Side-chain chemistry of a minibinder against translocon-associated protein subunit beta

A binder that docks along a β-strand must replace the hydrogen bonds that the backbone would otherwise make with water, while fitting a surface of mixed charged, polar and hydrophobic side chains. That is the problem posed by this site on translocon-associated protein subunit beta from Digenea. All structures and outcomes described here come from computation, and none has been measured experimentally.

The target sequence, which may represent one domain of the protein, is MVLQVFFSCAFLFVTVSGQASDVARLAVSKQVLNEYIFQGKELTILYTIYNLHSSRPARDVELFDSYSDTEFIQIHGSKSARWPHISAGTNVTHAVVLLPQAAGTYNFTSATITYNLGDPSKTIIGEFLPSTSIVLTVFVSECMLIRLRLGLFWPFL

The starting 65-residue minibinder is MLDYEIVTVEGKLFAIFELVDNNGNIHQPTQQLKSDDPERVKREVEEMKKKVEEYKKKLEEEQSQ

In silico complex, binder last:
Amino acid sequence: MVLQVFFSCAFLFVTVSGQASDVARLAVSKQVLNEYIFQGKELTILYTIYNLHSSRPARDVELFDSYSDTEFIQIHGSKSARWPHISAGTNVTHAVVLLPQAAGTYNFTSATITYNLGDPSKTIIGEFLPSTSIVLTVFVSECMLIRLRLGLFWPFL
Amino acid sequence: MLDYEIVTVEGKLFAIFELVDNNGNIHQPTQQLKSDDPERVKREVEEMKKKVEEYKKKLEEEQSQ
């Protein structure tokens, strides 16, 4: 039964979802592409929406994000994006370019997705909850980043 | 007890929760997990359960007004 043991290991990778509901879902990845963020320099956020359903398209998909319009000026893209559908087993992407106005620490907030699986009266609300440690740190300059790495914090250039 | 699922997509782990609000709408709180280490994943999921419980409580308060 060696084959069964190996399939059980591969099956375990697939069945990590053993406490899952029967409902197929959209998964959202929200990624800040910049390694370091500086005030007055462009910041890019990439959203990827995966349709995890095996056979049904997600329809009327809308992505909404929230961030302060005064702290982050929108250069390209928008807080919201819409797709008429996302085919089963595929993904879509949306990018936003922001301009941070001031150095500081900002909480990376949740994003919301609404969609249906073909019945518009049964809209599903997906809420992307950032992990507890997602904090955007906006530096004044590379010099300030060096000071923080050396433990020499100073809130100016 | 909150229903949830852990899935892997393109090498990224997600925890997907499901809850039904007072109006019958389905909500799917999700979070991309930072680690693939099983013990760290357990801690991240427990932290996420707390956030999902808070989210559910806020929904119920808003809908019961």
């Amino acid at each position: 039964m060696v084959l069964q043991v190996f399939f059980s290991c591969a099956f375990l990778f697939v069945t990590v979802s053993g406490q899952a509901s029967d409902v197929a879902r959209l998964a959202v990845s929200k990624q800040v592409l910049n390694e370091y963020i500086f005030q007055g320099k462009e910041l890019t956020i990439l959203y990827t929406i995966y349709n995890l359903h095996s056979s049904r398209p997600a329809r009327d998909v809308e992505l909404f994000d929230s961030y302060s319009d005064t702290e982050f000026i929108q250069i390209h893209g928008s807080k919201s994006a819409r797709w008429p559908h996302i085919s089963a087993g595929t993904n879509v992407t949306h990018a936003v370019v922001l301009l941070p106005q001031a150095a500081g620490t900002y909480n990376f907030t949740s994003a919301t997705i609404t969609y249906n699986l073909g019945d518009p009266s049964k809209t599903i609300i997906g809420e992307f909850l950032p992990s507890t440690s997602i904090v955007l740190t906006v530096f004044v300059s590379e010099c300030m980043l060096i000071r923080l790495r050396l433990g020499l914090f100073w809130p100016f250039l | 007890m909150l229903d949830y699922e852990i899935v892997t997509v393109e090498g990224k782990l997600f925890a997907i929760f499901e809850l039904v609000d007072n109006n019958g709408n389905i909500h799917q709180p999700t979070q991309q997990l930072k680690s693939d280490d099983p013990e760290r994943v357990k801690r991240e999921v427990e932290e996420m359960k707390k956030k999902v419980e808070e989210y559910k409580k806020k929904l119920e308060e808003e809908q019961s007004q």

The binder's third strand pairs through Ile26, Gln28 and Thr30 with the backbone of target Ile125, Glu127 and Leu129. Its first two strands and their connecting loop meet target Arg25, Ala27, Val28, Ser29, Tyr50 and Leu52, while its helix reaches target Glu127 and Pro130. Each candidate is built on the current lead, initially this design, and compared with it. Mutations always refer to the binder.

The first candidate, E47R, leaves predicted affinity about the same. Glu47, on the binder's helix, only grazes target Thr132, and arginine finds no stable partner. Binder Gln28 gains a hydrogen bond to the backbone of target Ala24, without evident benefit. Position 47 seems too peripheral for charge reversal to matter, and the starting design remains the lead.

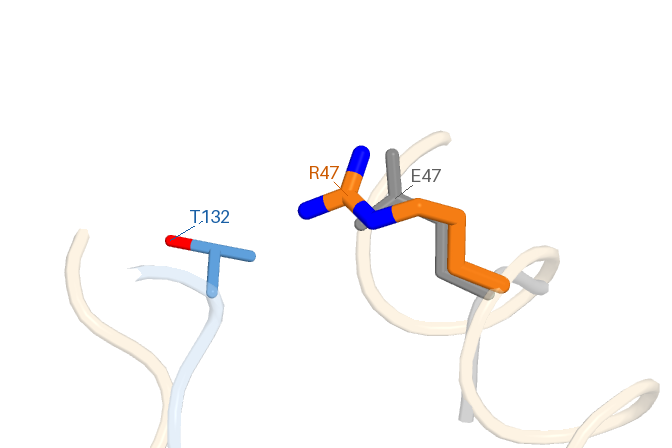
E47R beside target Thr132, with the old side chain in gray, the new one in orange and target residues in blue. These views use one predicted model apiece and draw its polar contacts as dashes; a bond that most other predictions lack is treated as absent in the text.

With T8S/Y55W, the modelled interface rates much as before, and the lead is retained. Thr8, in the binder's first strand, has no lasting target contact, whereas helical Tyr55 rests against target Glu127. The candidate cannot be placed reliably, so whether the larger indole preserves that contact is unknown.

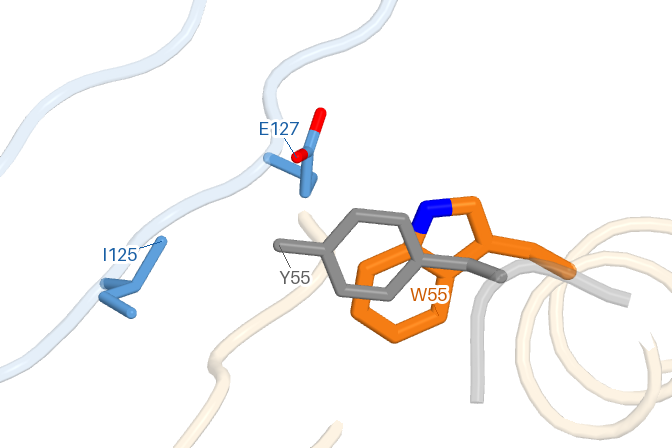
Y55W with target Ile125 and Glu127.

Y4R/I6M is likewise expected to make little difference to affinity and is set aside. Neither first-strand position engages the target consistently before or after mutation, which probably explains why a new charge and a more flexible hydrophobic chain have so little effect.

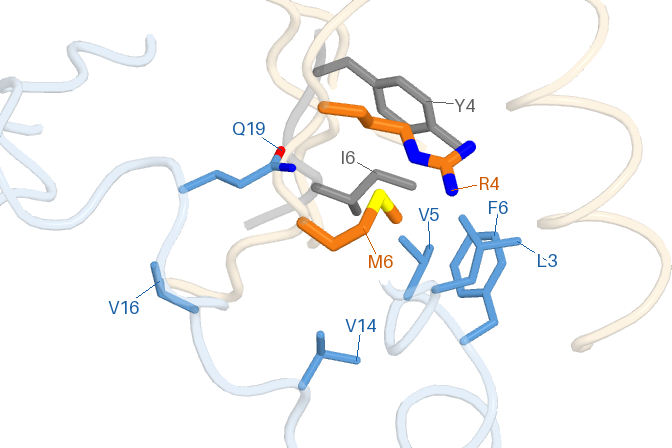
Y4R and I6M with target Leu3, Val5, Phe6, Val14, Val16 and Gln19.

For Q28K/K51E, predicted affinity is essentially unchanged, so the lead stands. Binder Gln28 hydrogen-bonds to target Tyr115 and lies against Ile124, while Lys51 on the helix donates a hydrogen bond to the backbone of target Pro130. Glutamate could not serve as that donor, but the candidate's placement is too uncertain to show what either new residue does.

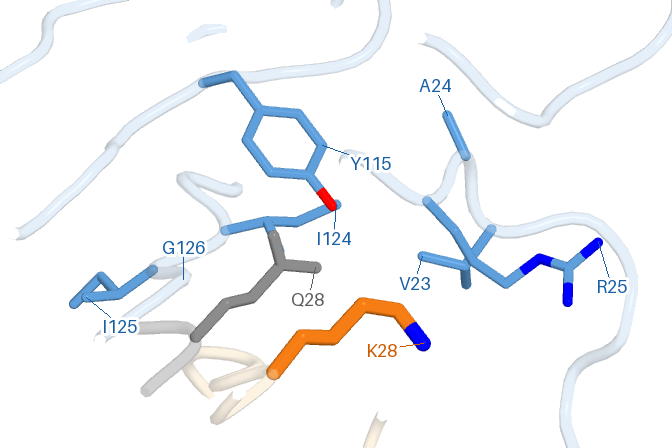
Q28K with target Arg25, Tyr115 and Ile124.

V9P/F14W is expected to reduce affinity and is dropped. In the lead, first-strand Val9 contacts target Tyr50 and Leu52, and second-strand Phe14 covers target Ala27, Val28, Ser29 and Tyr50. Proline removes a backbone hydrogen-bond donor and tryptophan demands more room. Either could disturb this patch, although no dependable model of the complex is available to tell.

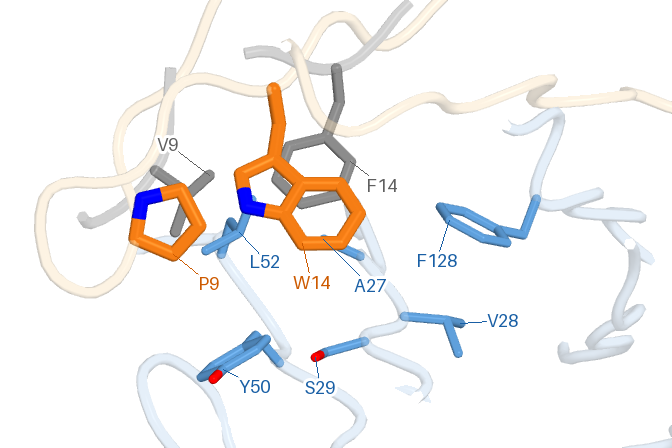
V9P and F14W with target Ala27, Val28, Ser29, Tyr50 and Leu52.

On introducing V7W/T8E/T30H, the modelled interface improves and the binder shifts on the target. Binder Val7 hardly reaches target Leu52, but Trp7 lies against both Leu52 and Arg25. Binder Glu8 contacts target Phe7, where threonine had no regular partner. His30 keeps the strand pairing of Thr30, adds packing against target Ala27, Val28, Gly126, Glu127 and Phe128, and hydrogen-bonds to the backbone of Val28 and Glu127.

A small polar ring plausibly suits position 30 because it can fill space between two target strands while satisfying their backbone groups. The three contributions cannot be separated, however, and all three mutations pass into the new lead.

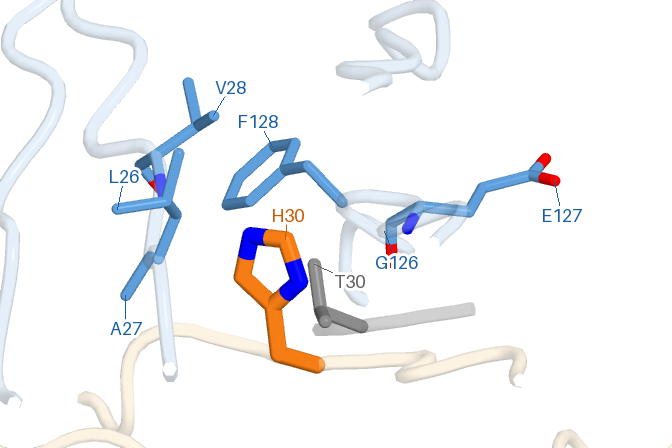
T30H with target Ala27, Val28, Gly126, Glu127 and Phe128.

The modelled interface deteriorates with E8D/Y55F, which is rejected. The shorter binder Asp8 no longer reaches target Phe7, while Phe55 still rests on target Glu127. Binder His27 gains contact with Glu127, but hydrogen bonds are lost from binder Glu10, Lys12 and Lys34 to target Asn91, Tyr50 and Ser133, respectively. These indirect losses may matter, though neither mutation can be singled out.

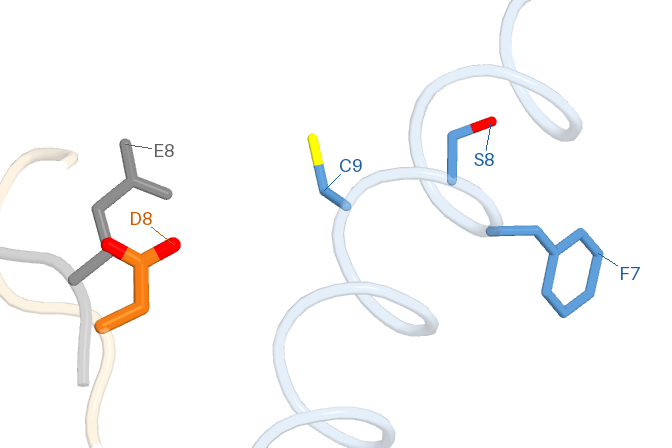
E8D with target Phe7, Ser8 and Cys9.

E10Y is expected to reduce affinity. Glu10, in the loop between the binder's first two strands, hydrogen-bonds to target Tyr50 and Asn91. Tyrosine retains only the packing on Tyr50, and neighbouring binder Lys12 also loses its hydrogen bond to that residue. A carboxylate apparently serves this polar arrangement better than a bulky ring, and Glu10 stays in the lead.

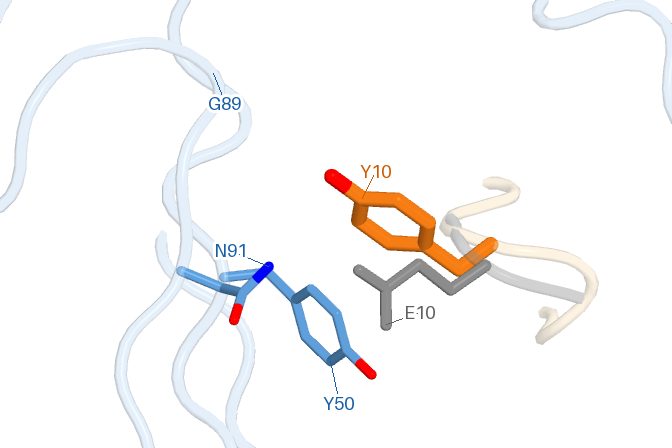
E10Y with target Tyr50, Gly89 and Asn91.

Q32F also makes the modelled interface deteriorate. Gln32, in the binder's third strand, hydrogen-bonds to target Ser29, whereas phenylalanine spreads over target Ala27, Val28, Ser29 and Tyr50. The hydrogen bonds from binder Lys12 to target Tyr50 and from binder Glu10 to target Asn91 disappear. Because binder Phe14 already covers this patch, a second ring may crowd it at the expense of polar contacts. Glutamine is kept.

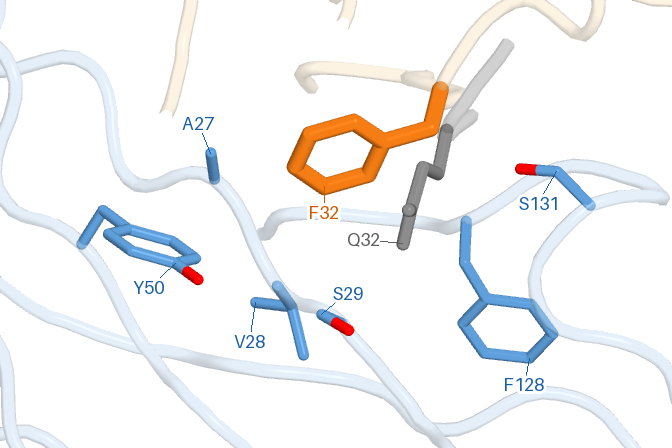
Q32F with target Ala27, Val28, Ser29 and Tyr50.

The candidate E5D/K12L is predicted to bind more weakly and is discarded. In the binder's first strand, Asp5 preserves the salt bridge of Glu5 with target Arg25. In the second, Leu12 still touches target Tyr50 but cannot hydrogen-bond to it as lysine does. That loss is the more obvious explanation, although it is not tested alone.

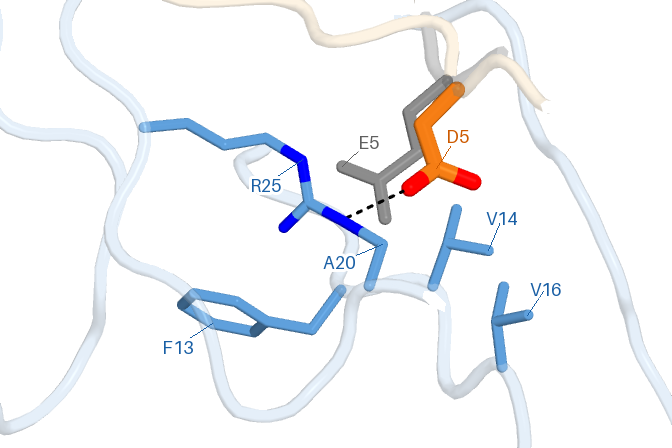
E5D with target Val16, Ala20 and Arg25.

With E5Q/F14L/V41L, affinity is expected to fall, and the lead is unchanged. Binder Gln5 exchanges the salt bridge with target Arg25 for a hydrogen bond, and helical position 41 stays out of the interface. Leu14 merely brushes target Ala27, giving up the broad coverage of phenylalanine, and binder Trp7 and Lys12 lose packing on target Arg25 and Tyr50, respectively. The missing aromatic face is a likely, though unproven, cause.

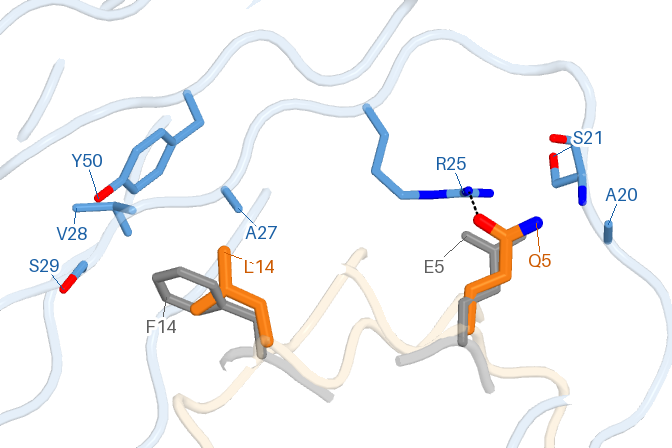
E5Q and F14L with target Arg25, Ala27, Val28, Ser29 and Tyr50.

P29E/K34Y is set aside because the modelled interface deteriorates. Glu29, in the binder's third strand, maintains proline's contact with target Leu129 but brings a negative charge close to target Glu127. In the following loop, Tyr34 keeps lysine's packing on target Ile134 without its hydrogen bond to Ser133. Charge repulsion and the lost bond could both contribute.

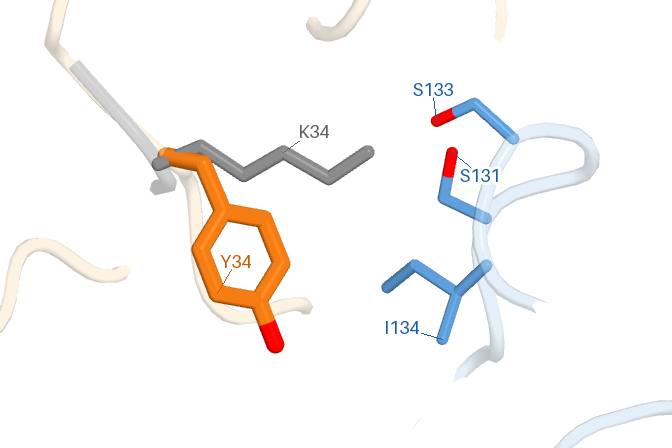
K34Y with target Ser131, Ser133 and Ile134.

E5K has no appreciable effect on predicted affinity, and the lead keeps Glu5. Lysine forfeits the salt bridge and places like charge near target Arg25, but packs against and hydrogen-bonds to target Ser17. The bridge therefore appears replaceable, which points to the accompanying mutations in the earlier Asp5 and Gln5 candidates. The contacts of binder Glu8 with target Phe7 and binder Lys34 with target Ser133 also vanish, suggesting that neither is essential.

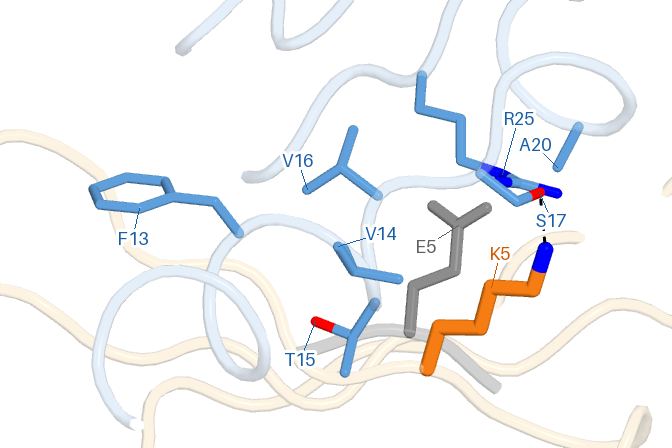
E5K with target Ser17, Ala20 and Arg25.

E10D/K51R is expected to enhance affinity and becomes the current lead. Binder Asp10 gives up the hydrogen bond to target Asn91 but retains both packing and hydrogen bonding with Tyr50. Arg51 preserves lysine's contacts with target Pro130 and Thr132, and adds packing and a hydrogen bond to the backbone of Leu129. A guanidinium group can donate to several carbonyls at once, which may suit this target loop, but the gain belongs to the pair of mutations.

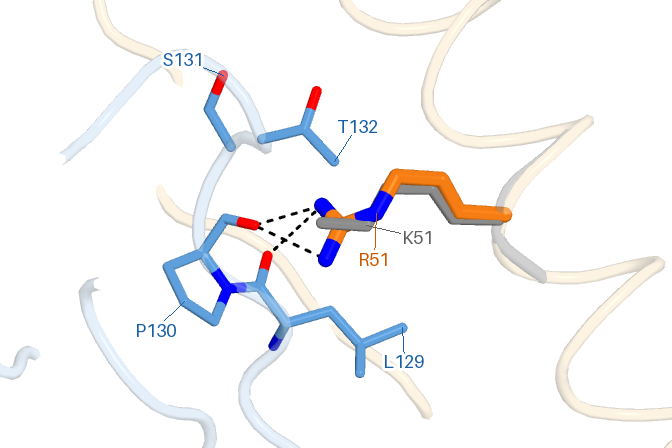
K51R with target Leu129, Pro130, Ser131 and Thr132, with the old binder superimposed on the new pose.

Under K12A/F14V/Q28R, the modelled interface deteriorates sharply and the binder moves, so the candidate is rejected. Binder Ala12 and Val14 are evidently too short to hold the patch around target Ser29 and Tyr50. Arg28 keeps the strand pairing and contacts target Val23 and Ile124, but loses glutamine's hydrogen bonds to target Ala24 and Tyr115 and sits near the positive Arg25. Lost packing and repulsion probably combine, in unknown proportions.

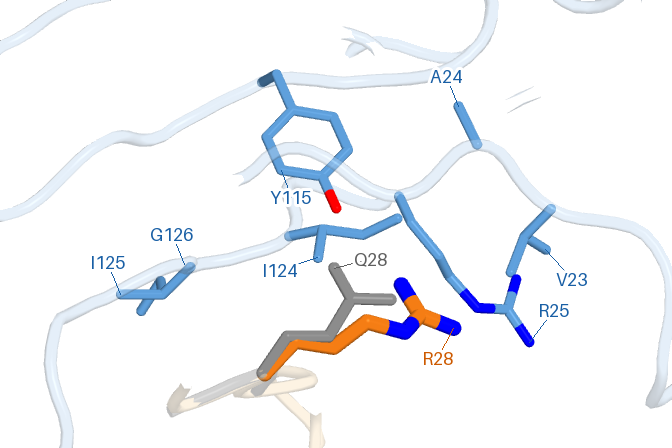
Q28R with target Val23, Ala24, Arg25, Tyr115 and Ile124.

Q28Y is expected to enhance affinity greatly. Binder Tyr28 also surrenders the hydrogen bonds to target Ala24 and Tyr115, but its ring lies against Val23, Arg25 and Ile124, and it hydrogen-bonds to Arg25 with the strand pairing intact. As the only mutation, it can take the credit. An uncharged ring with a polar tip seems well matched to two aliphatic side chains and an arginine, and this candidate takes over as the lead.

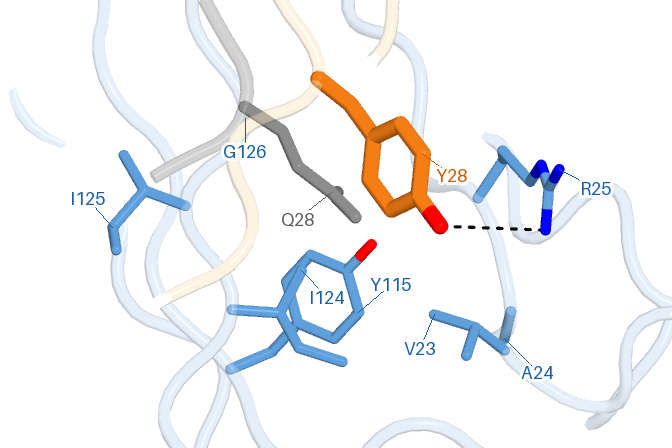
Q28Y with target Val23, Ala24, Arg25, Tyr115 and Ile124.

Q32K/K34R brings a steep fall in predicted affinity and is not adopted. Binder Lys32 loses the hydrogen bond to target Ser29 and scarcely reaches Ser29 or Phe128, while Arg34 bonds to target Ser131 in place of Ser133. Binder Lys12 loses packing on target Ser29 and Tyr50, as does binder Ile16 on target Arg25. Together with Q32F, this suggests that glutamine helps organise the surrounding contacts, although Arg34 may share responsibility.

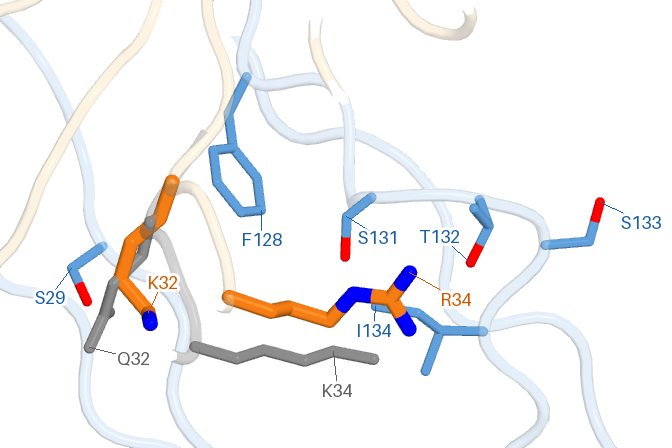
Q32K and K34R with target Ser29, Phe128, Ser131 and Ser133.

The best design overall carries V7W/T8E/E10D/Q28Y/T30H/K51R. It has a confidently modelled interface and is expected to bind far more strongly than the starting design.

Its sequence is MLDYEIWEVDGKLFAIFELVDNNGNIHYPHQQLKSDDPERVKREVEEMKKRVEEYKKKLEEEQSQ

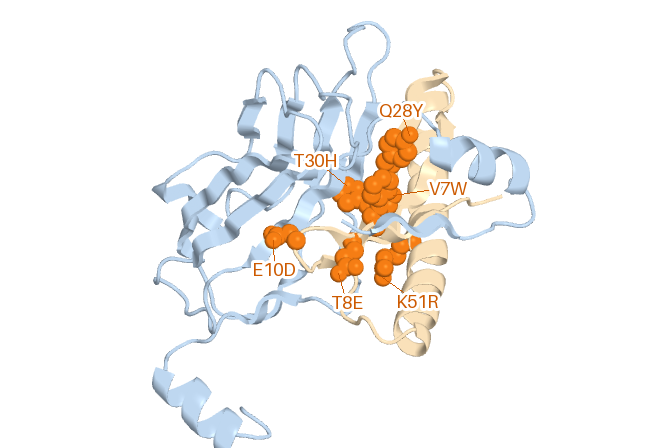
The final complex, with the target in pale blue, the binder in pale orange and side chains that differ from the start as orange spheres.

The predictions favor a binder that pairs its third strand with the target backbone from Ile125 to Leu129 and places rings along that strand. The clearest preference is for tyrosine at binder position 28, against target Val23, Arg25 and Ile124. Histidine at position 30 bridges two target strands, though it arrives together with Glu8 and Trp7. In the final model, Trp7 contacts target Met1 and Leu52, and Glu8 has no steady partner. Binder Arg51, also introduced jointly, retains only its packing on target Thr132.

Around target Ser29 and Tyr50, the models favor binder Phe14 for packing, flanked by a carboxylate at position 10, lysine at 12 and glutamine at 32 for hydrogen bonding. They disfavor aromatic replacements at positions 10 and 32 and, on the less direct evidence of combined mutations, smaller or larger residues at 14, loss of the amine at 12 and a negative charge at 29 beside target Glu127. Binder positions 4, 6 and 47 show little effect in the substitutions tried, and even the salt bridge at position 5 can be traded for another contact without a predicted cost.